The target was a protein containing a DUF1818 domain, and its sequence was: MLAEEKNWKLIKDIKKGKFCFLIRVNNWAIELQKHEFELLYKLLLKLNSQFLEIKDELMDEELINLEIEQMPWYAELEGKKYEWNLRLIFESLEQTRSFEMYWPIPIAENLSFEIKKMWESMD

The binding site lay across several β-strands and their adjoining loops. The starting design was a 68-residue minibinder with the sequence: MSRETITIEIPSSSSQAELEAAAELAKRLYREHGGDVDVVVRYPDRPGYEQLAVPDPDDDSVILRPLR

Predicted starting complex, target first:
């Protein structure tokens, strides 16, 4: 399964075995195991739920900052009601891999949507 | 018998521009050594995490992979 734009890519490739999910944003790409990707999906879903709780009370130009940590993931959402970015930090539970990624506007929303779509279409 | 190893250190909370510059440096080092190099990325604020920075031939990005 593949979703991509000029500056980002999301791939599920079962032929890769254990690290079968790839996420690229700009010049950096990371590879994730299925359970790590699932936990990213759950973190993004919860962050979106927190965002939706306050969204109707925001003026369009009002600045927001939301943070969530659910190991192995940490995310910070920053921006405006319809234009926000994400900063993500990952530390694998076996403590062998770590990265920090920045998902700029509009990649943050578009990639988050495609991650949700990809996970929810799996069975 | 052994390949040259070059380490790039990425501080915590680096800006987007700093992260992208590190990727460009990794790609340049790979090119300058004709692919005969291991470029390793470390996060000094998160010790114990060392990963290979491997250029992706398909899209001019750098993939982080575990050391061998």
């Amino acid at each position: 399964m593949l979703a991509e734009e000029k500056n980002w890519k999301l791939i599920k490739d079962i032929k890769k075995g254990k690290f079968c999910f790839l996420i690229r944003v700009n010049n950096w790409a990371i590879e994730l195991q299925k359970h790590e990707f699932e936990l990213l999906y759950k973190l993004l879903l919860k962050l979106n739920s927190q965002f939706l709780e306050i969204k109707d009370e925001l003026m369009d130009e009002e600045l927001i900052n939301l943070e969530i940590e659910q190991m192995p993931w940490y995310a910070e959402l920053e921006g405006k009601k319809y234009e926000w970015n994400l900063r993500l930090i990952f530390e694998s539970l076996e403590q062998t891999r770590s990265f920090e990624m920045y998902w700029p506007i509009p990649i943050a929303e578009n990639l988050s949507f495609e991650i949700k779509k990809m996970w929810e279409s799996m069975d | 018998m052994s390949r040259e190893t070059i380490t790039i250190e990425i501080p915590s909370s680096s800006s987007q521009a700093e992260l992208e510059a590190a990727a460009e440096l990794a790609k340049r080092l790979y090119r300058e050594h004709g692919g005969d190099v291991d470029v390793v990325v470390r996060y000094p604020d998160r010790p114990g995490y060392e990963q290979l920075a491997v250029p992706d031939p398909d899209d001019d990005s750098v993939i982080l992979r575990p050391l061998r």

In the starting model, the binder's fourth strand paired with the target backbone at Asn27 and Ala29, and its first helix rested against target Asn27 and Trp28. A binder loop and its flanking strands reached a second patch, around target Glu91 and Ser98. All structures and outcomes described here were computed, and none was measured experimentally. Each round altered the best design so far, termed the parent sequence, and changes were carried forward only where stated.

The first round introduced Q51D in the binder's third strand, where Gln51 lay against target Arg97 and hydrogen-bonded to the backbone of Ser98. The complex bearing Q51D was predicted to be looser than that of the parent sequence. Asp51 only grazed target Ser98, probably because aspartate is shorter and lacks the amide that donates a hydrogen bond.

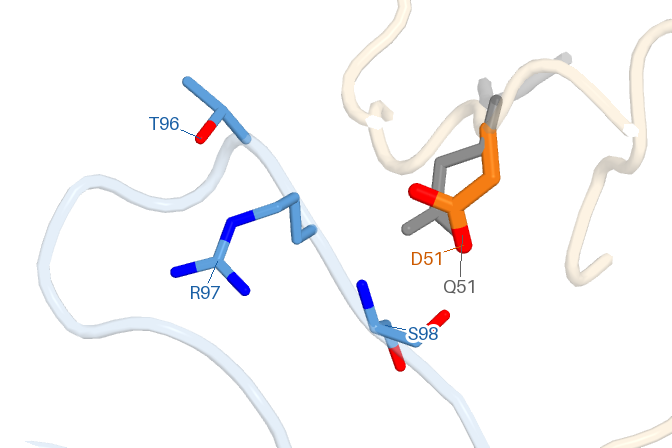
Q51D beside target Thr96, Arg97 and Ser98, with the old side chain in gray, the new one in orange and target residues in blue. Only one of the repeated predictions is pictured each time, with dashes for its possible hydrogen bonds; the text follows the consensus of the predictions, so the two can differ.

Round two made D56K, also in the third strand, at an aspartate with no steady target contact. Upon this change, the complex was expected to form more readily, and the variant became the parent sequence. Lys56 merely brushed target Leu22 and Ala29, while binder Asp59 gained a backbone hydrogen bond to target Arg24 and binder Leu64 met target Phe99. The reversed charge may have suited the surroundings, but the lysine's own contacts explained little.

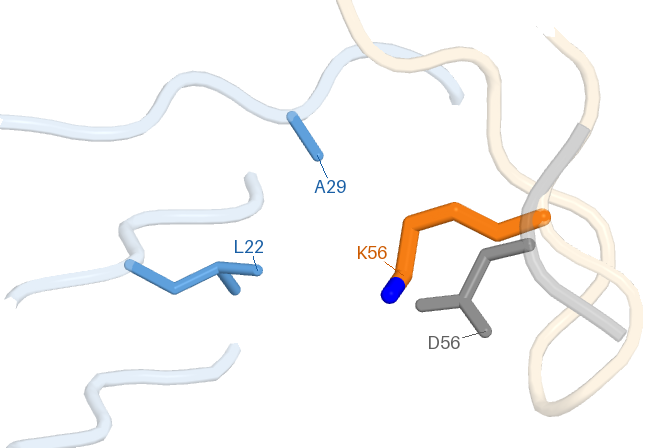
D56K with target Leu22 and Ala29.

In round three, L64R replaced a fourth-strand leucine nestled against target Trp28 and Phe99. The change was notable because it severely impaired predicted binding. The binder could no longer be placed reliably, suggesting that this aromatic patch did not accommodate a long, charged side chain.

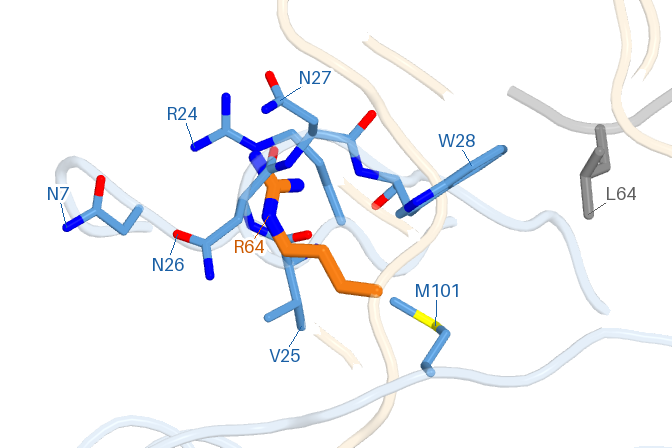
L64R laid onto the parent's pose, with target residues including Arg24, Asn27 and Trp28.

Round four tested Y43D in the second strand, where Tyr43 contacted target Ser98 and Phe99. Against the parent sequence, the variant's modelled binding was judged about equivalent. Asp43 held no steady contact, and among other shifts binder Ser14 and Leu19 engaged target Tyr102. Either the ring contributed little or these contacts compensated for it.

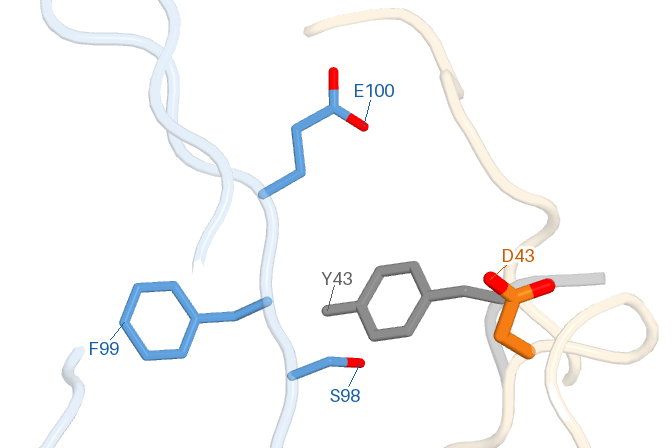
Y43D with target Ser98, Phe99 and Glu100.

Round five combined S14T and A23S. The loop residue Ser14 made a backbone hydrogen bond to target Arg87, and Ala23 in the helix fitted against target Asn27 and Trp28. The calculations suggested poorer binding. Thr14 scarcely reached Arg87, while Ser23 stayed on Trp28 and hydrogen-bonded to Asn27, which lost its bond from binder Lys27 and its packing with binder Glu20. The new hydroxyl may have disturbed this polar network, although neither change was isolated.

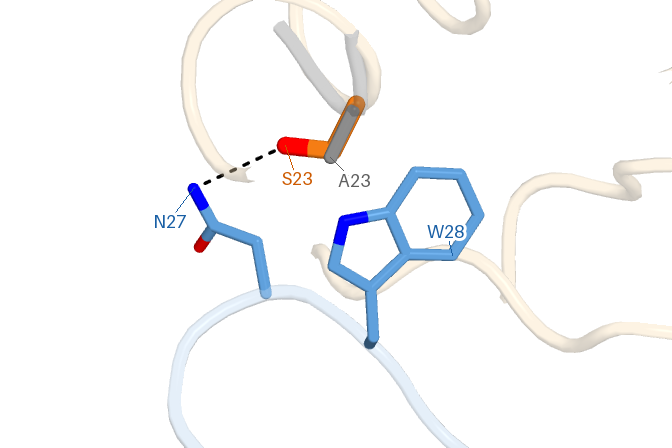
A23S with target Asn27 and Trp28.

Round six paired the loop changes Y49N and D59W. Tyr49 spread across target Glu91 and Thr96 to Ser98, whereas Asp59 formed a salt bridge with target Lys9 and a backbone hydrogen bond to Arg24. The resulting complex was predicted to be far looser, with no dependable binding geometry. Loss of the aromatic surface, the charge pair or both could have been responsible.

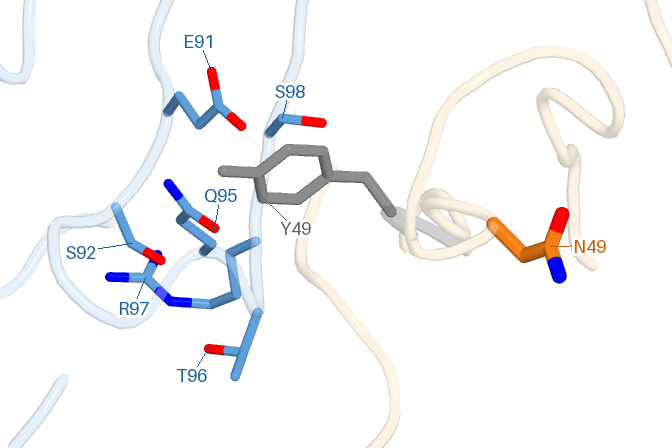
Y49N with target Glu91, Ser92 and Gln95 to Ser98.

Round seven introduced P11Q and L19S. Pro11, in a loop, skimmed target Glu100, and Leu19, in the helix, made a backbone hydrogen bond to target Trp28. Upon these changes, the complex was expected to form about as readily as before. Gln11 remained peripheral, while Ser19 kept the backbone bond, added a hydrogen bond to Trp28 and touched target Tyr102. Gains and losses elsewhere apparently balanced out.

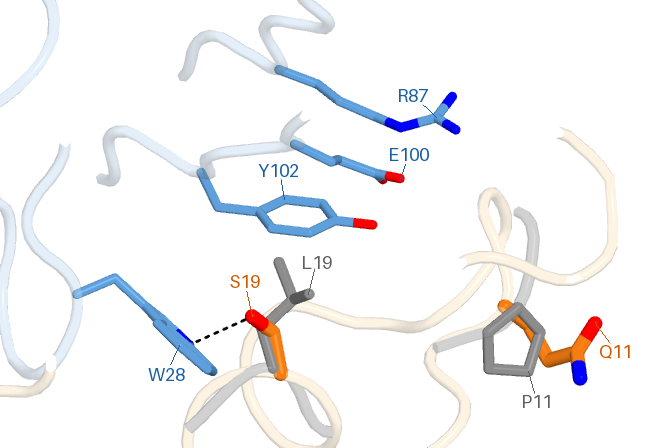
L19S and P11Q with target Trp28, Arg87, Glu100 and Tyr102.

In round eight, L19I altered the same helix position, and Y43F removed the hydroxyl of the tyrosine lying on target Ser98 and Phe99. The pair was of interest because, though conservative, it impaired predicted binding. Ile19 kept the backbone bond and added packing against target Trp28 and Tyr102, but Phe43 retained only Phe99, which binder Leu64 no longer touched. Local gains may have been outweighed by losses elsewhere, with neither change identifiable as the cause.

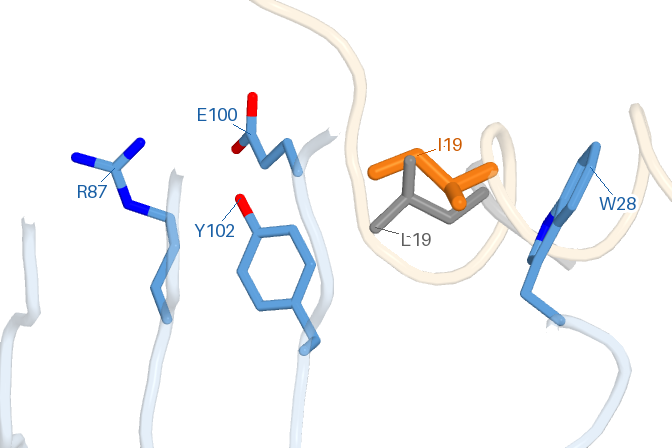
L19I with target Trp28, Arg87, Glu100 and Tyr102.

Round nine made Q16S and P44L. Gln16 in the helix leaned on target Tyr102 and Pro104, whereas Pro44, in a loop, had no steady partner. The calculations suggested better binding, and both changes entered the parent sequence. Ser16 retained only Tyr102, and Leu44 still made no lasting contact, but binder Leu19 and Tyr43 now engaged target Glu100. A small repositioning of the binder was plausible, although other contacts were lost and the credit could not be divided.

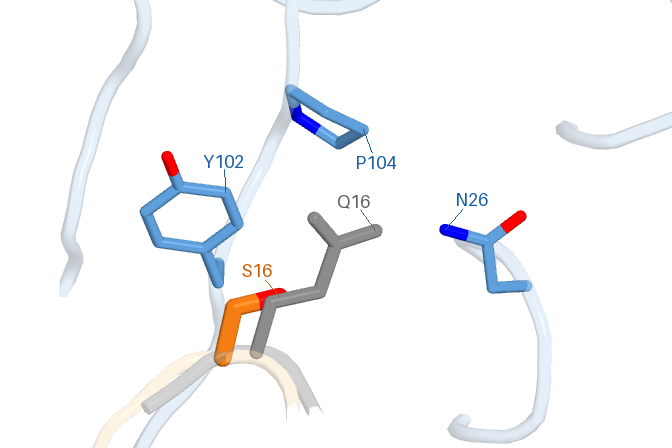
Q16S with target Asn26, Tyr102 and Pro104.

Round ten combined Y49N and Q51N. Tyr49 now hydrogen-bonded to target Glu91 and covered Gln95 to Ser98, while binder Gln51 lay on target Arg97 and bonded to the Ser98 backbone. The variant's modelled binding was judged far worse. Neither asparagine held a contact, the binder shifted, and its Arg46 released target Glu91 and Ser98. The shorter side chains probably could not span this patch.

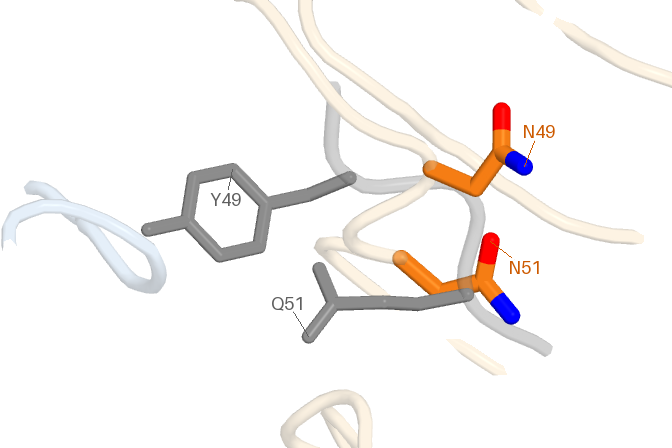
Y49N and Q51N, with the parent binder laid onto the new pose.

Round eleven tested Y49W and D59A, enlarging the ring over that patch and trimming the aspartate that now formed salt bridges with target Lys9 and Arg24. The calculations pointed to much poorer binding and gave no trustworthy placement. Tryptophan may have been too bulky, or the lost charge pairing may have sufficed.

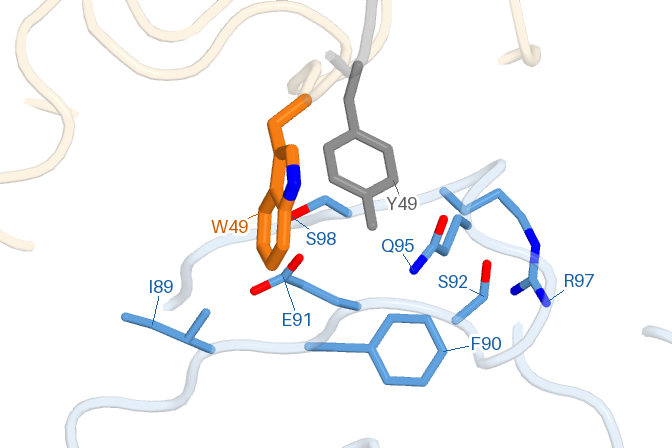
Y49W laid onto the parent's pose, with target residues including Glu91, Gln95, Arg97 and Ser98.

In round twelve, Y49Q alone replaced the tyrosine covering target Glu91 and Gln95 to Ser98. The complex was predicted to be looser than that of the parent sequence. Gln49 hydrogen-bonded to target Glu91 and Ser98 and still touched Gln95, but lost Thr96 and Arg97. Polar bonds seemed an incomplete substitute for the ring's broad face.

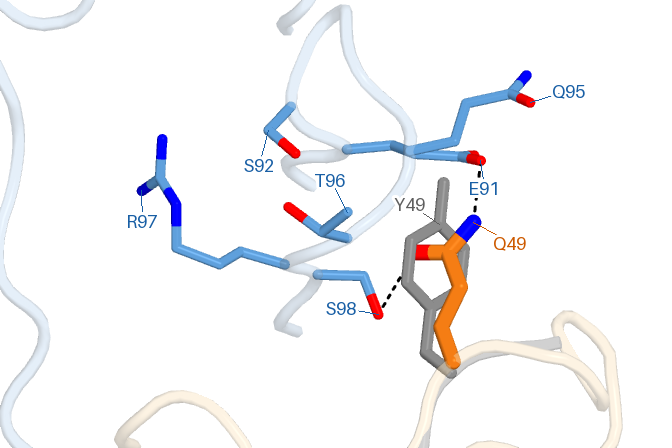
Y49Q with target Glu91, Ser92 and Gln95 to Ser98.

Round thirteen introduced A22V and I63L. Ala22 in the helix just reached target Trp28, and Ile63 in the fourth strand lay along target Ala29, Ile30 and Glu31. Upon these changes, the complex was expected to form less readily. Val22 pressed against Trp28 and Leu63 kept the same partners, so the local contacts did not explain the decline.

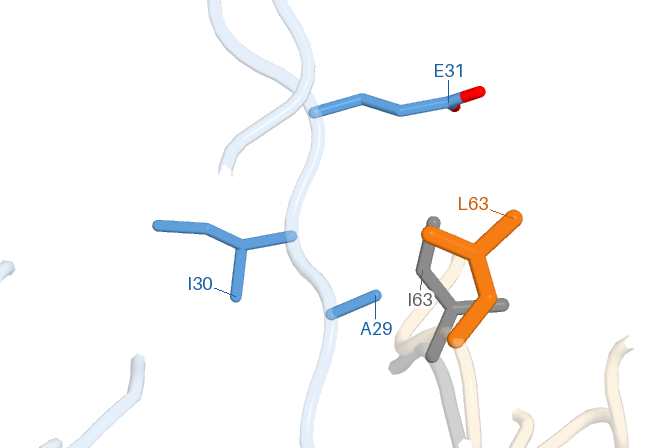
I63L with target Ala29, Ile30 and Glu31.

Round fourteen made R65D, reversing the charge of a fourth-strand residue that formed a salt bridge with target Glu31. The change deserved attention because it greatly weakened predicted binding. No reliable arrangement emerged, consistent with attraction giving way to repulsion beside the paired strands.

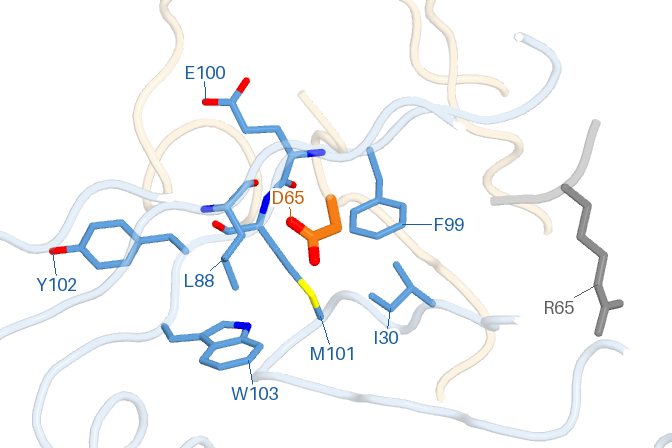
R65D laid onto the parent's pose, with target residues including Ile30, Phe99 and Glu100.

Round fifteen tested R46P. This loop arginine lay against target Ile89 and Glu91, hydrogen-bonded to Ser98 and formed a salt bridge with Glu100. The variant's modelled binding was judged far worse, and its position was uncertain. Proline offers neither the reach nor the charge of arginine, and it may also have distorted the loop.

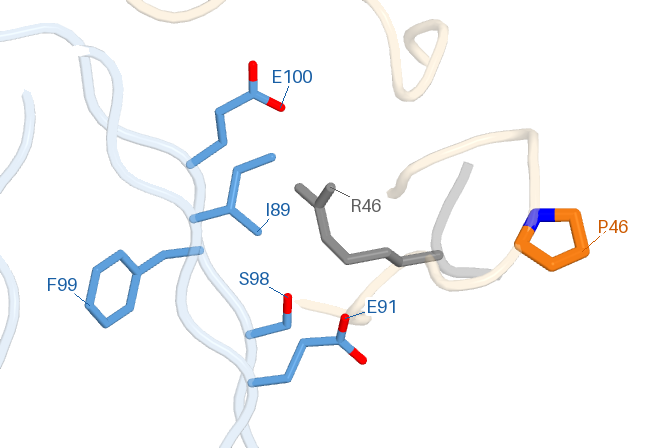
R46P laid onto the parent's pose, with target Ile89, Glu91 and Ser98 to Glu100.

Round sixteen paired D60S and R65I in the fourth strand, where Asp60 lightly touched target Asn27 and Arg65 paired with target Glu31. The calculations suggested much poorer binding. Ser60 made only glancing contacts, Ile65 made no steady one, and binder Ile63 lost target Ile30. Together with R65D, this implicated the salt bridge, although D60S might have contributed.

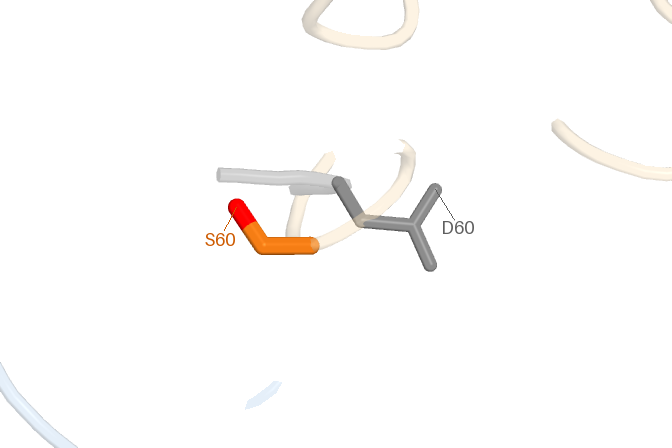
The D60S change in the binder.

Round seventeen combined E24L and L64K. Glu24 in the helix hydrogen-bonded to target Asn27, and binder Leu64 rested on target Trp28. The complex was predicted to be far looser and could not be modelled with confidence. As with L64R, a charge beside the tryptophan was a likely cause, though the removal of Glu24 could also have mattered.

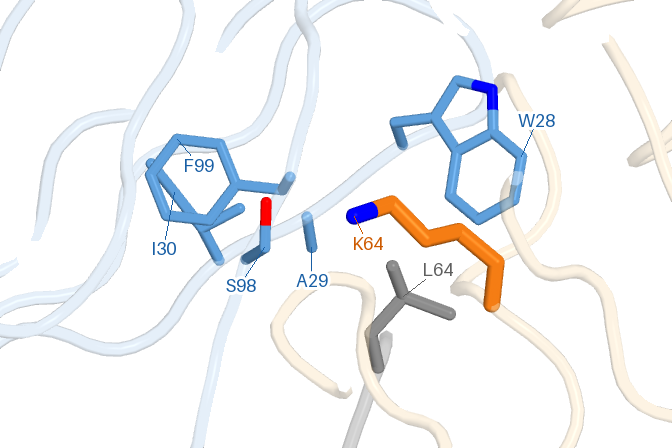
L64K laid onto the parent's pose, with target Trp28 to Ile30, Ser98 and Phe99.

In round eighteen, E24A truncated the same glutamate, and S61E replaced a fourth-strand serine tucked against target Arg24 and Asn27. Upon these changes, the complex was expected to form much less readily, and no credible placement was found. Glu61 may have crowded the strand pairing despite its charge complementing target Arg24, or the lost hydrogen bond to Asn27 may have been costly.

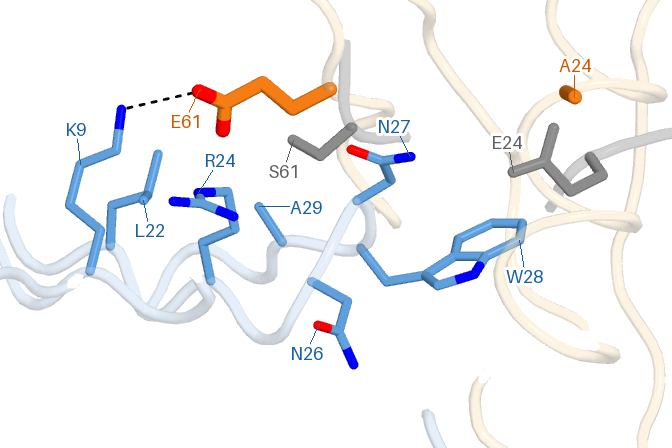
S61E and E24A with target residues including Lys9, Arg24 and Asn27.

Round nineteen introduced K27R and R46G. Binder Lys27 hydrogen-bonded to target Asn27, while binder Arg46 engaged target Ile89, Glu91, Ser98 and Glu100. The pair was informative because it sharply impaired predicted binding, leaving the binder's position unresolved. K27R preserved the charge, and the similar result for R46P made loss of Arg46 the likelier, though unproven, explanation.

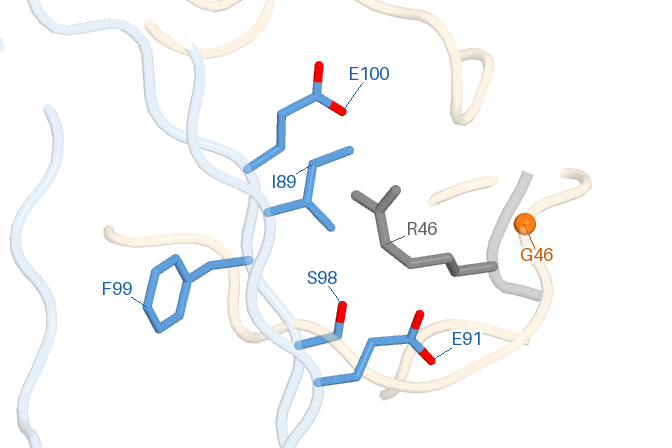
R46G laid onto the parent's pose, with target Ile89, Glu91 and Ser98 to Glu100.

The best design carried D56K, Q16S and P44L. It was predicted to bind far better than the starting design, through a confidently modelled interface, and its sequence was: MSRETITIEIPSSSSSAELEAAAELAKRLYREHGGDVDVVVRYLDRPGYEQLAVPKPDDDSVILRPLR

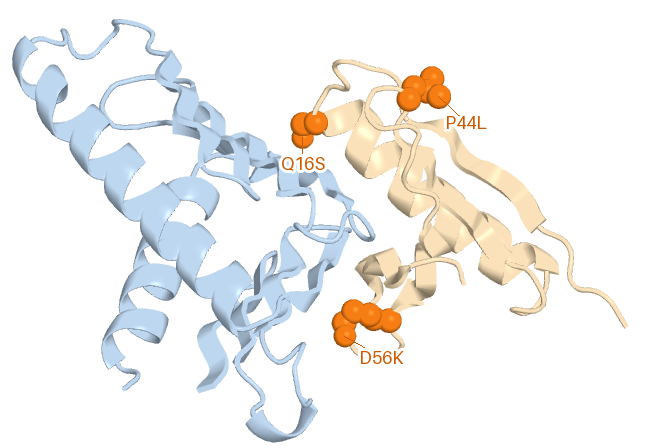
The final complex, with the target in pale blue, the binder in pale orange and side chains that differ from the start as orange spheres.

Overall, the predictions favored a binder that paired a strand with target Asn27 to Ala29, here through the backbone of Val62, and flanked it with complementary side chains. These were a hydrophobic residue at position 64 against target Trp28 and a positive one at 65 facing target Glu31. Paired changes suggested, less firmly, an acidic residue at 59 for target Lys9 and Arg24, a small one at 61, and a helix presenting Ala23 and the polar Glu20, Glu24 and Lys27 to target Asn27.

At the second patch, the predictions favored arginine at binder position 46 near target Glu91 and Glu100, tyrosine at 49 across the target loop, and glutamine at 51 reaching the target's Ser98 backbone. They disfavored shortening these side chains, placing a charge at 64 or removing the positive charge at 65, whereas positions 11, 19 and 43 tolerated some polar replacements. The predicted gains came from changes at the margins of the interface that left its central side chains in place.